The target is a chitin-binding type-3 domain-containing protein from Pseudomonadota.

Target sequence: MNLEELIAKTCVIGVSYFDTNGELMKQTQFAGQVLKVDAELGITVQLRHTDTSVQQADFIVPPNLDAWFKAPPGHYKHAPSGVDMENPDYLVTWNVYRTQENKPEGQHEWWEWVPNTERPQVGQDAGAG

Starting minibinder sequence: NPPPISEEERIRLQGIAARAKVTIAESEKQVAAFKKQVEEQGTQLAEDLYYLLTVSLKNLIQALIFVEYKLANN

Structure prediction before any mutation:
């Protein structure tokens, strides 16, 4: 699979956030459609959700294809997250680790994106939990 | 020091940097808009998107830094 194969594909994206101790803080999920890809900037995803009170957004995830798995056929629905998608092309799972470099001259909070590549090939739903 | 890059690669990297700057500016506007929405009428989804957009913005900034490093001669 190469990056260009993702253009126009639909996905459900799960993001799990971990604190500096490696403990799970938050799990989220989003439905989207890939608008464009860039080996340097990443994969641009147009958010697709059913909650009209929330603004539309495009967001970019890292260009690492290891996070992308073909989705089993099905209706992926999670009302609180606005996910309601029939037969998405892909499930995408990212583990995002909060990192802090405690140095006297500079310190700020940022996140490291790690694809979930160690999971067995079973129908695990991205962001379902 | 990285070795000199070809003129063709420099032009390509300059284009990527220009796109990254535009995309970062757009993402900053999105982050600000969602921050305001969360402050005025926060919902679970708006908060989740604010987190995602903020983390995504950080990734874009890191990408721009890397590209600009490649463009530097020393």
């Amino acid at each position: 699979m190469n990056l260009e194969e993702l253009i126009a594909k639909t996905c459900v994206i799960g993001v799990s956030y971990f604190d500096t101790n490696g403990e799970l803080m938050k799990q989220t999920q989003f439905a989207g459609q890939v608008l464009k890809v860039d080996a340097e900037l990443g994969i641009t995803v147009q958010l697709r959700h059913t909650d009209t009170s929330v603004q539309q957004a495009d967001f970019i995830v890292p260009p690492n294809l290891d996070a992308w798995f073909k989705a089993p056929p099905g209706h992926y629905k999670h009302a609180p997250s606005g996910v309601d998608m029939e037969n998405p092309d892909y499930l995408v799972t990212w583990n995002v680790y909060r990192t802090q470099e405690n140095k006297p001259e500079g310190q700020h909070e940022w996140w490291e994106w790690v694809p979930n590549t160690e999971r067995p090939q079973v129908g695990q739903d991205a962001g379902a939990g | 020091n990285p070795p000199p890059i070809s003129e063709e690669e420099r032009i390509r990297l300059q284009g990527i940097a220009a796109r990254a700057k535009v995309t970062i500016a757009e993402s900053e506007k999105q982050v600000a808009a969602f921050k305001k929405q969360v402050e005025e009428q926060g919902t679970q989804l708006a908060e989740d998107l604010y987190y995602l957009l903020t983390v995504s913005l950080k990734n874009l900034i890191q990408a721009l830094i890397f590209v600009e490093y490649k463009l530097a001669n020393n």

Every structure and every effect on binding described here is a computed prediction, not a measurement.

## Q37L/K70Y

What happens when the binder trades a polar side chain on each of its helices for a more hydrophobic one, in Q37L/K70Y?

Prediction: The pair is computed to be neutral. On helix 1, Q37 hydrogen bonds to target Q55 and the backbone of target S53, whereas leucine rests against target V54. On helix 2, K70 forms a salt bridge with target E40, and tyrosine finds no lasting partner. Those polar contacts seem dispensable, or else the new packing offsets their loss. The starting sequence remains the working design.

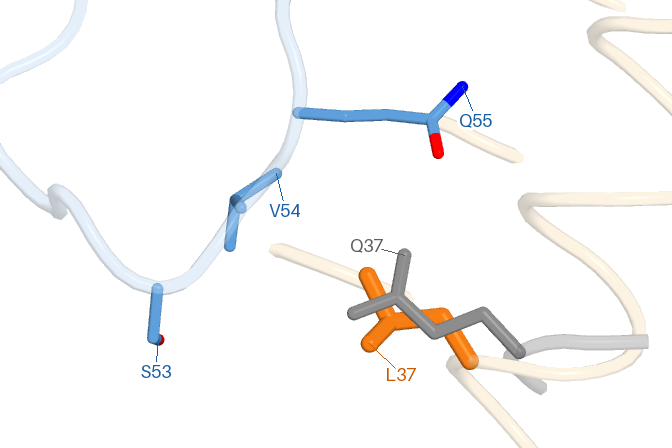
Q37L beside target S53, V54 and Q55, with the old side chain in gray, the new one in orange and target residues in blue. The close-ups each come from a single predicted structure, whose polar contacts are dashed; some don't hold up in repeat predictions, and the text doesn't count them.

## L49P

How does the binder respond to L49P, a proline within helix 2?

Prediction: This substitution is computed to be strongly unfavorable. Proline touches target F30 and L47 just as leucine does, and the contacts elsewhere, around target V54 and Q55, shift only modestly. A likelier cause is the backbone: proline lacks the amide hydrogen that helical hydrogen bonding needs, and may distort the helix. L49 stays.

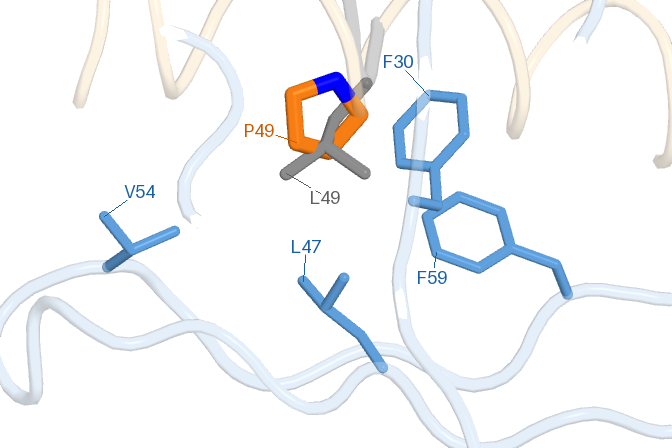
L49P with target F30, L47, V54 and F59.

## A33L/D48F

What comes of putting larger hydrophobic side chains on both helices with A33L/D48F?

Prediction: The result is computed to be strongly unfavorable, and the variant has no reliable placement on the target. In the working design, the backbone of A33 hydrogen bonds to target Q55, while D48 lies against target K26, T28 and F30 and pairs its charge with K26. Losing that salt bridge is a plausible cause, though this variant cannot separate the substitutions. Neither is kept.

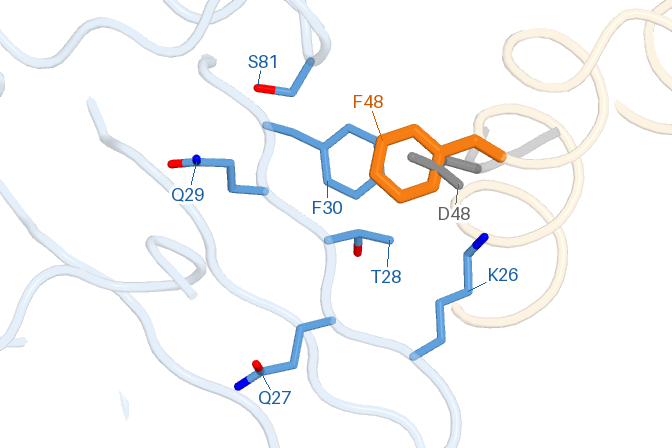
D48F, laid onto the earlier design's pose, near target K26, T28 and F30.

## D48V

Suppose A33 is left alone and position 48 takes a smaller hydrophobic residue. How does D48V fare?

Prediction: It too is computed to be strongly unfavorable, with no dependable bound arrangement. Replacing the aspartate is therefore enough to do the damage. Valine is similar in size but cannot pair with the positive charge of target K26, which suggests that the carboxylate is what both valine and phenylalanine lack. The working design keeps D48.

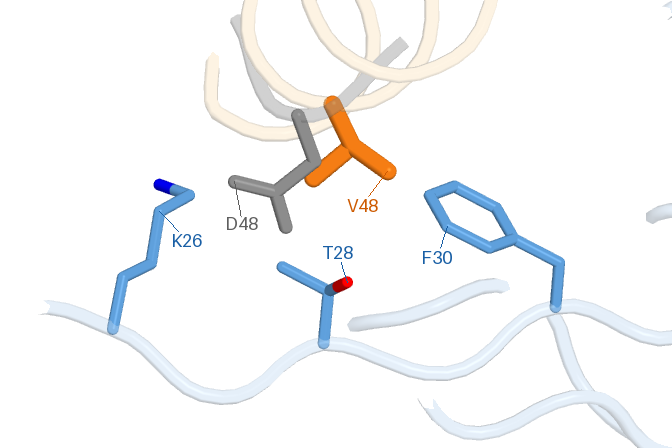
D48V, superimposed on the earlier design's pose, with target K26, T28 and F30.

## Q37M

Back on helix 1, what does Q37M do by itself?

Prediction: The change is computed to be neutral and is not adopted. Methionine gives up glutamine's hydrogen bonds to target S53 and Q55 and leans on target V54, much as leucine does. The backbone bond from binder A33 to target Q55 also goes. This target loop appears to accept nonpolar packing about as readily as hydrogen bonding.

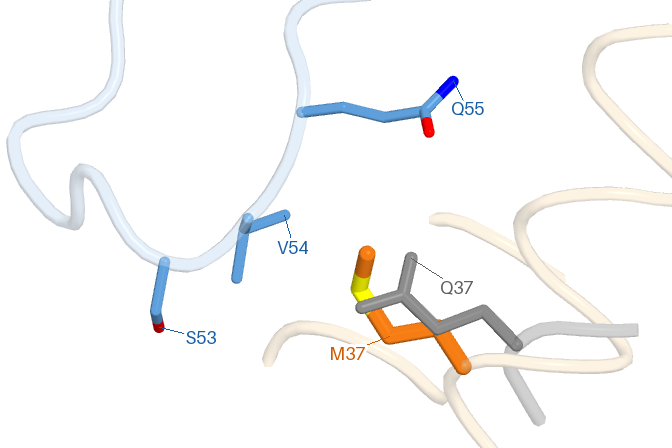
Q37M next to target S53, V54 and Q55.

## E8A/Q37M

And if the same methionine comes with the removal of a charge early in helix 1, as E8A/Q37M?

Prediction: Again the effect is computed to be neutral. Binder position 8 has no persistent contact with the target as either glutamate or alanine, which may be why it adds nothing. M37 now touches target Q55 as well as V54, and binder K58 meets target W111, without a net gain. The working design is unchanged.

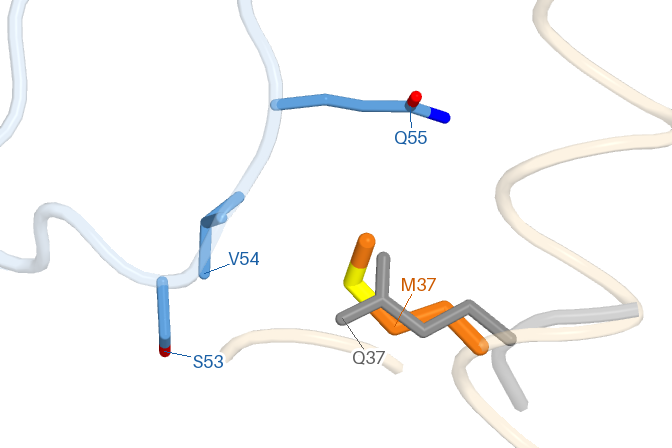
Q37M in the E8A/Q37M variant, with target S53, V54 and Q55.

## L53R/L60Q

What follows when two leucines on helix 2 become polar, in L53R/L60Q?

Prediction: This variant is computed to be unfavorable and is set aside. L53 sits against A57 and F59 on a target strand. Arginine keeps the F59 contact and hydrogen bonds to the backbone of target D58, but binder Q30 loses its own bond to that backbone. Q60 still touches target I60, as leucine does. Polar groups may be costly to bury along this largely hydrophobic strand, although neither substitution can be blamed individually.

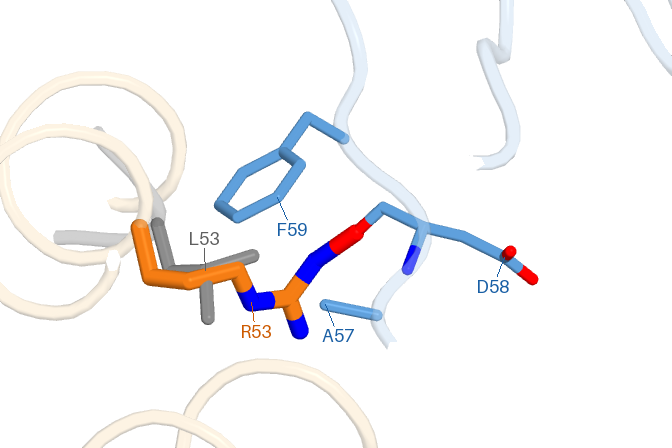
L53R alongside target A57, D58 and F59.

## Q62K

What is the effect of adding a positive charge farther along helix 2, with Q62K?

Prediction: Lysine is computed to be favorable, and Q62K enters the working design. Both the old and new side chains lie against target W110, so the contacts alone do not explain the gain. One possibility is that lysine's long hydrocarbon stem and terminal charge suit the electron-rich tryptophan ring better than an amide does.

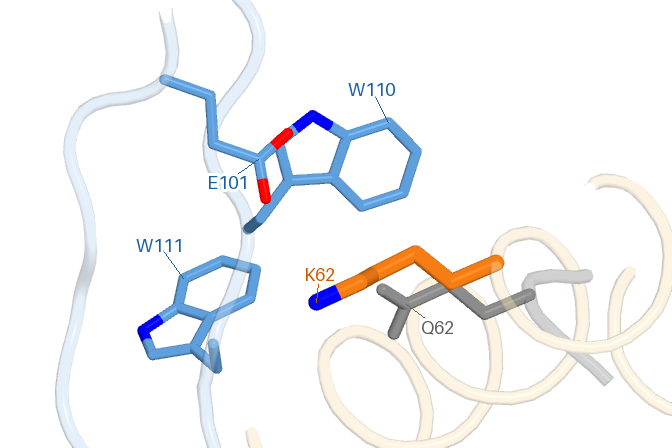
Q62K with target E101, W110 and W111.

## F34D

How does the new working design respond when an aromatic ring on helix 1 gives way to an acid, in F34D?

Prediction: The substitution is computed to be strongly unfavorable, leaving the binder's position on the target uncertain. F34 covers target V54, Q55 and A57, where a loop runs into a strand. Aspartate offers little nonpolar surface and is costly to pull out of water, so it probably cannot stand in for the ring. F34 is retained.

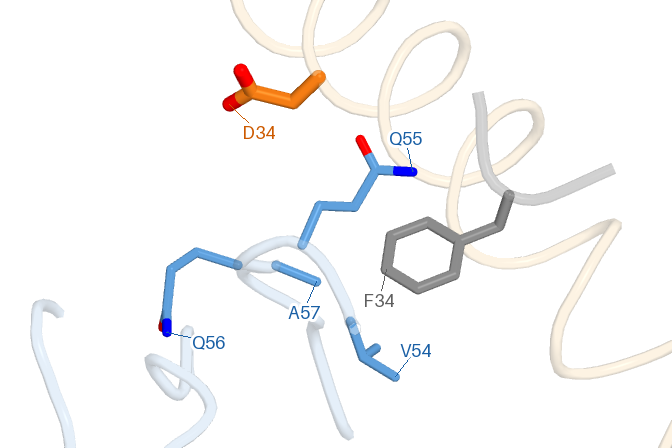
F34D, laid onto the earlier design's pose, beside target V54, Q55, Q56 and A57.

## R12W

What about the opposite kind of exchange, from charged to aromatic, with R12W on helix 1?

Prediction: Tryptophan here is computed to be strongly unfavorable. In the working design, R12 forms a salt bridge with E40 in a target loop. Tryptophan still reaches E40 but cannot balance its charge, and farther along the helix, binder A33 and Q37 lose hydrogen bonds to target Q55. The charge pair may help seat the whole helix, and R12 stays.

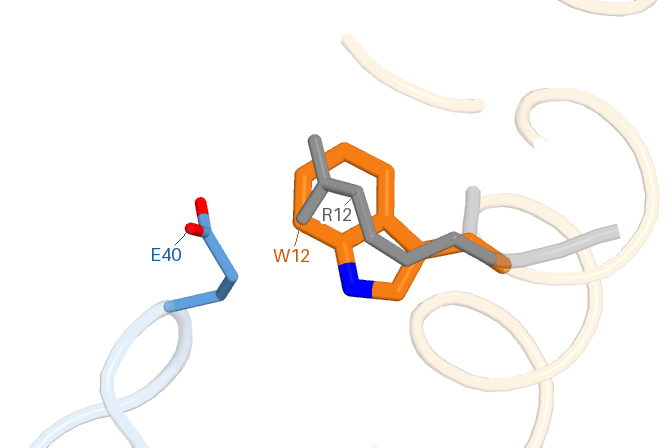
R12W next to target E40.

## L49I/Y51F

What do two conservative substitutions on helix 2, L49I/Y51F, do together?

Prediction: They are computed to be favorable, and both are carried forward. I49 preserves leucine's contacts with target F30 and L47. F51 loses the tyrosine hydroxyl and the hydrogen bond to target R98, keeps its packing against target Y17 and K26, and adds target W111. Better aromatic packing is a reasonable explanation, but a closer fit by isoleucine could also contribute.

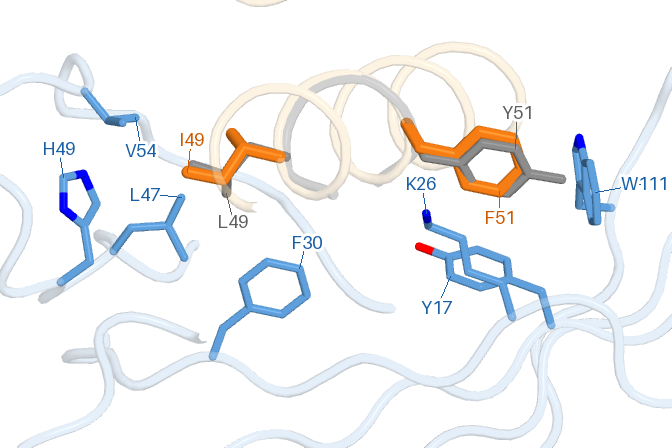
L49I and Y51F among target Y17, K26, F30, L47 and W111.

## A20L

Does it matter if a small side chain on helix 1 grows, as in A20L?

Prediction: The larger residue is computed to be neutral. Alanine only grazes L41 in a target loop, while leucine makes fuller contact with it, and binder R19 now touches it too. Meanwhile binder L53 loses contact with target F59. A gain in one place may be cancelled by a loss in another, and the working design keeps A20.

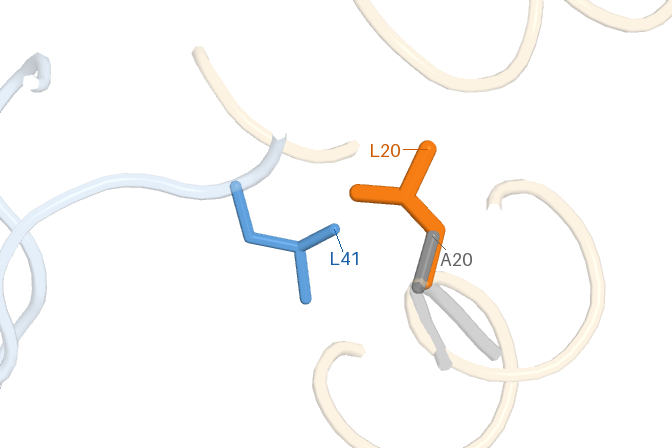
A20L beside target L41.

## Q41R

What happens with Q41R, in the loop joining the binder's helices?

Prediction: The outcome is computed to be neutral. Glutamine just brushes target S53, and arginine makes no sustained contact at all. With little to lose and no partner for the new charge, this position seems peripheral to the interface. The substitution is not kept.

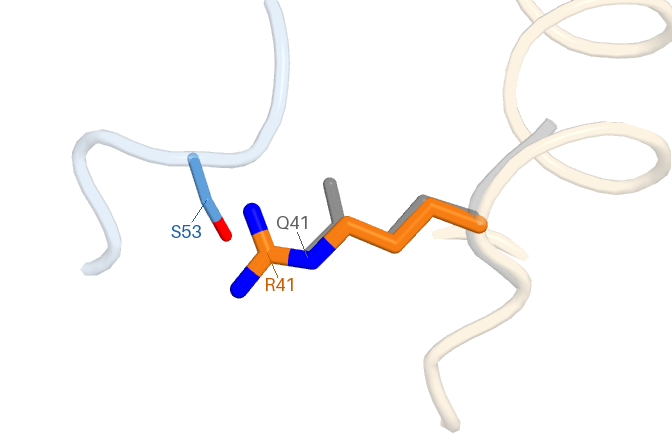
Q41R near target S53.

## R19P/A46L

How does a proline in helix 1 combine with a larger side chain in helix 2, in R19P/A46L?

Prediction: The combination is computed to be unfavorable and is dropped. Proline removes the salt bridge from R19 to target D38 and may also strain the helix. L46 touches target V54 as alanine does, while neighboring binder L45 loses target H49 and D51. New packing by binder I16, A20 and L60 against target L41 apparently fails to compensate. Either substitution could be responsible.

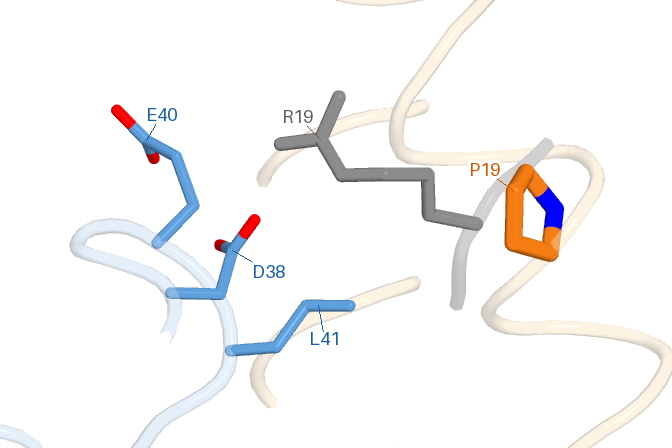
R19P with target D38, E40 and L41.

## L52G/A63I

What if helix 2 loses a side chain at one position and gains bulk at another, in L52G/A63I?

Prediction: This exchange is computed to be favorable, and both substitutions join the working design. L52 presses against target F30 and F59, whereas glycine only skims target Y17 and F59. I63 reaches target L41, where alanine has no steady contact. Binder L45 now meets target F30 and binder S56 meets target F59, though some contacts with target D51 and A57 are lost. The helix may settle differently without leucine's bulk, or isoleucine may simply outweigh a cost of glycine.

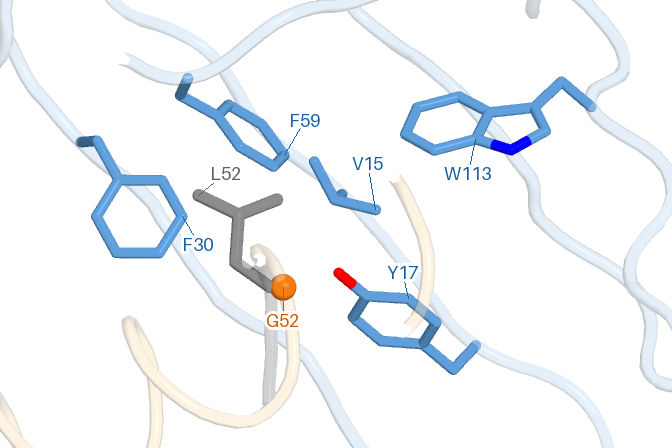
L52G facing target V15, Y17, F30, F59 and W113.

## Q41N

What does shortening the amide side chain in the binder's loop do, with Q41N?

Prediction: Asparagine is computed to be neutral, so Q41 remains. The faint contact with target S53 disappears and nothing replaces it. As with arginine, the result suggests that this contact contributes little.

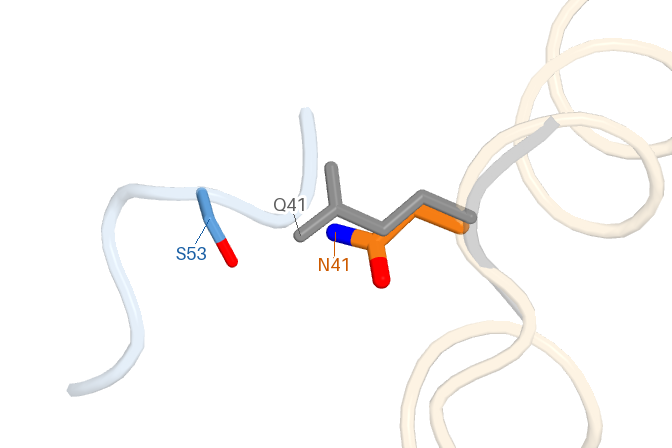
Q41N near target S53.

## G52M/L53K

How do adjacent substitutions to methionine and lysine on helix 2, G52M/L53K, play out?

Prediction: Together they are computed to be strongly unfavorable, and no trustworthy complex emerges. In the working design, G52 lightly touches target Y17 and F59, and L53 lightly touches target A57, D58 and F59. Methionine might crowd the helix in its present position, although leucine fits at 52 in earlier designs. Lysine puts a charge by the hydrophobic strand, echoing the unfavorable variant containing L53R. The effects cannot be separated, and neither substitution is kept.

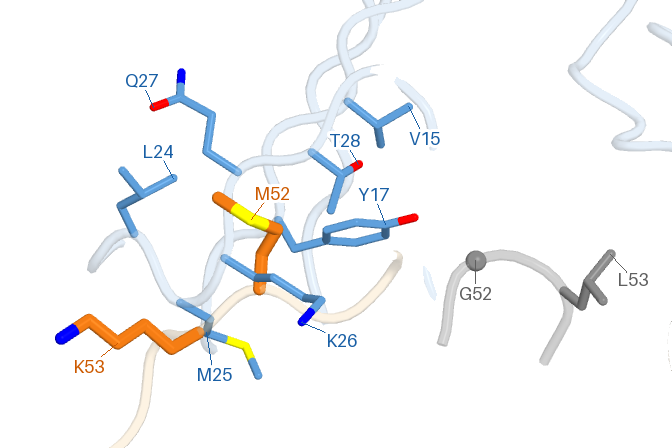
G52M and L53K, laid onto the earlier design's pose, with target V15, Y17, K26 and T28.

## What the target wants from a binder

The best design overall carries L49I/Y51F/L52G/Q62K/A63I. It is computed to be far more favorable than the start, and its interface is predicted with confidence.

Final sequence: NPPPISEEERIRLQGIAARAKVTIAESEKQVAAFKKQVEEQGTQLAEDIYFGLTVSLKNLIKILIFVEYKLANN

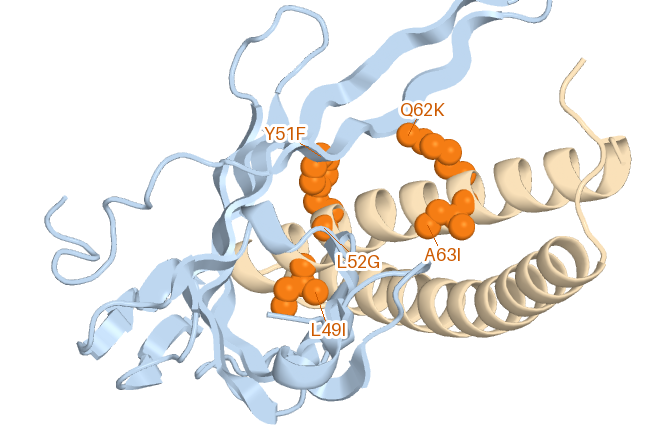
The final complex, with the target in pale blue, the binder in pale orange and the side chains that differ from the start as orange spheres.

The predictions favor a binder that lays nonpolar surface across the target's aromatic-rich strands. On helix 2, L45 and I49 cover target F30, F51 and V55 meet target Y17 and W111, and I63 reaches target L41 in a loop. Beside target W110, lysine is preferred to glutamine at binder position 62. Helix 1 contributes the ring of F34 against target V54 through A57. The support for I49 with F51, and for G52 with I63, applies to each pair as a unit.

Around this core, the predictions favor complementary charges: an acid at binder 48 for target K26, arginine at 12 for target E40 and, less certainly, arginine at 19 for target D38. Binder Q30 and S56 hydrogen bond to the target backbone at D58 and I60, though neither is varied here. Binder positions 8, 20, 37, 41 and 70 tolerate the substitutions tried without benefit.

For predicted binding, the changes to avoid are removing the charges at binder 12 and 48, putting an acid in place of F34, and placing proline within the contacting helices. A positive charge at binder 53 also looks risky, although it appears only alongside other substitutions.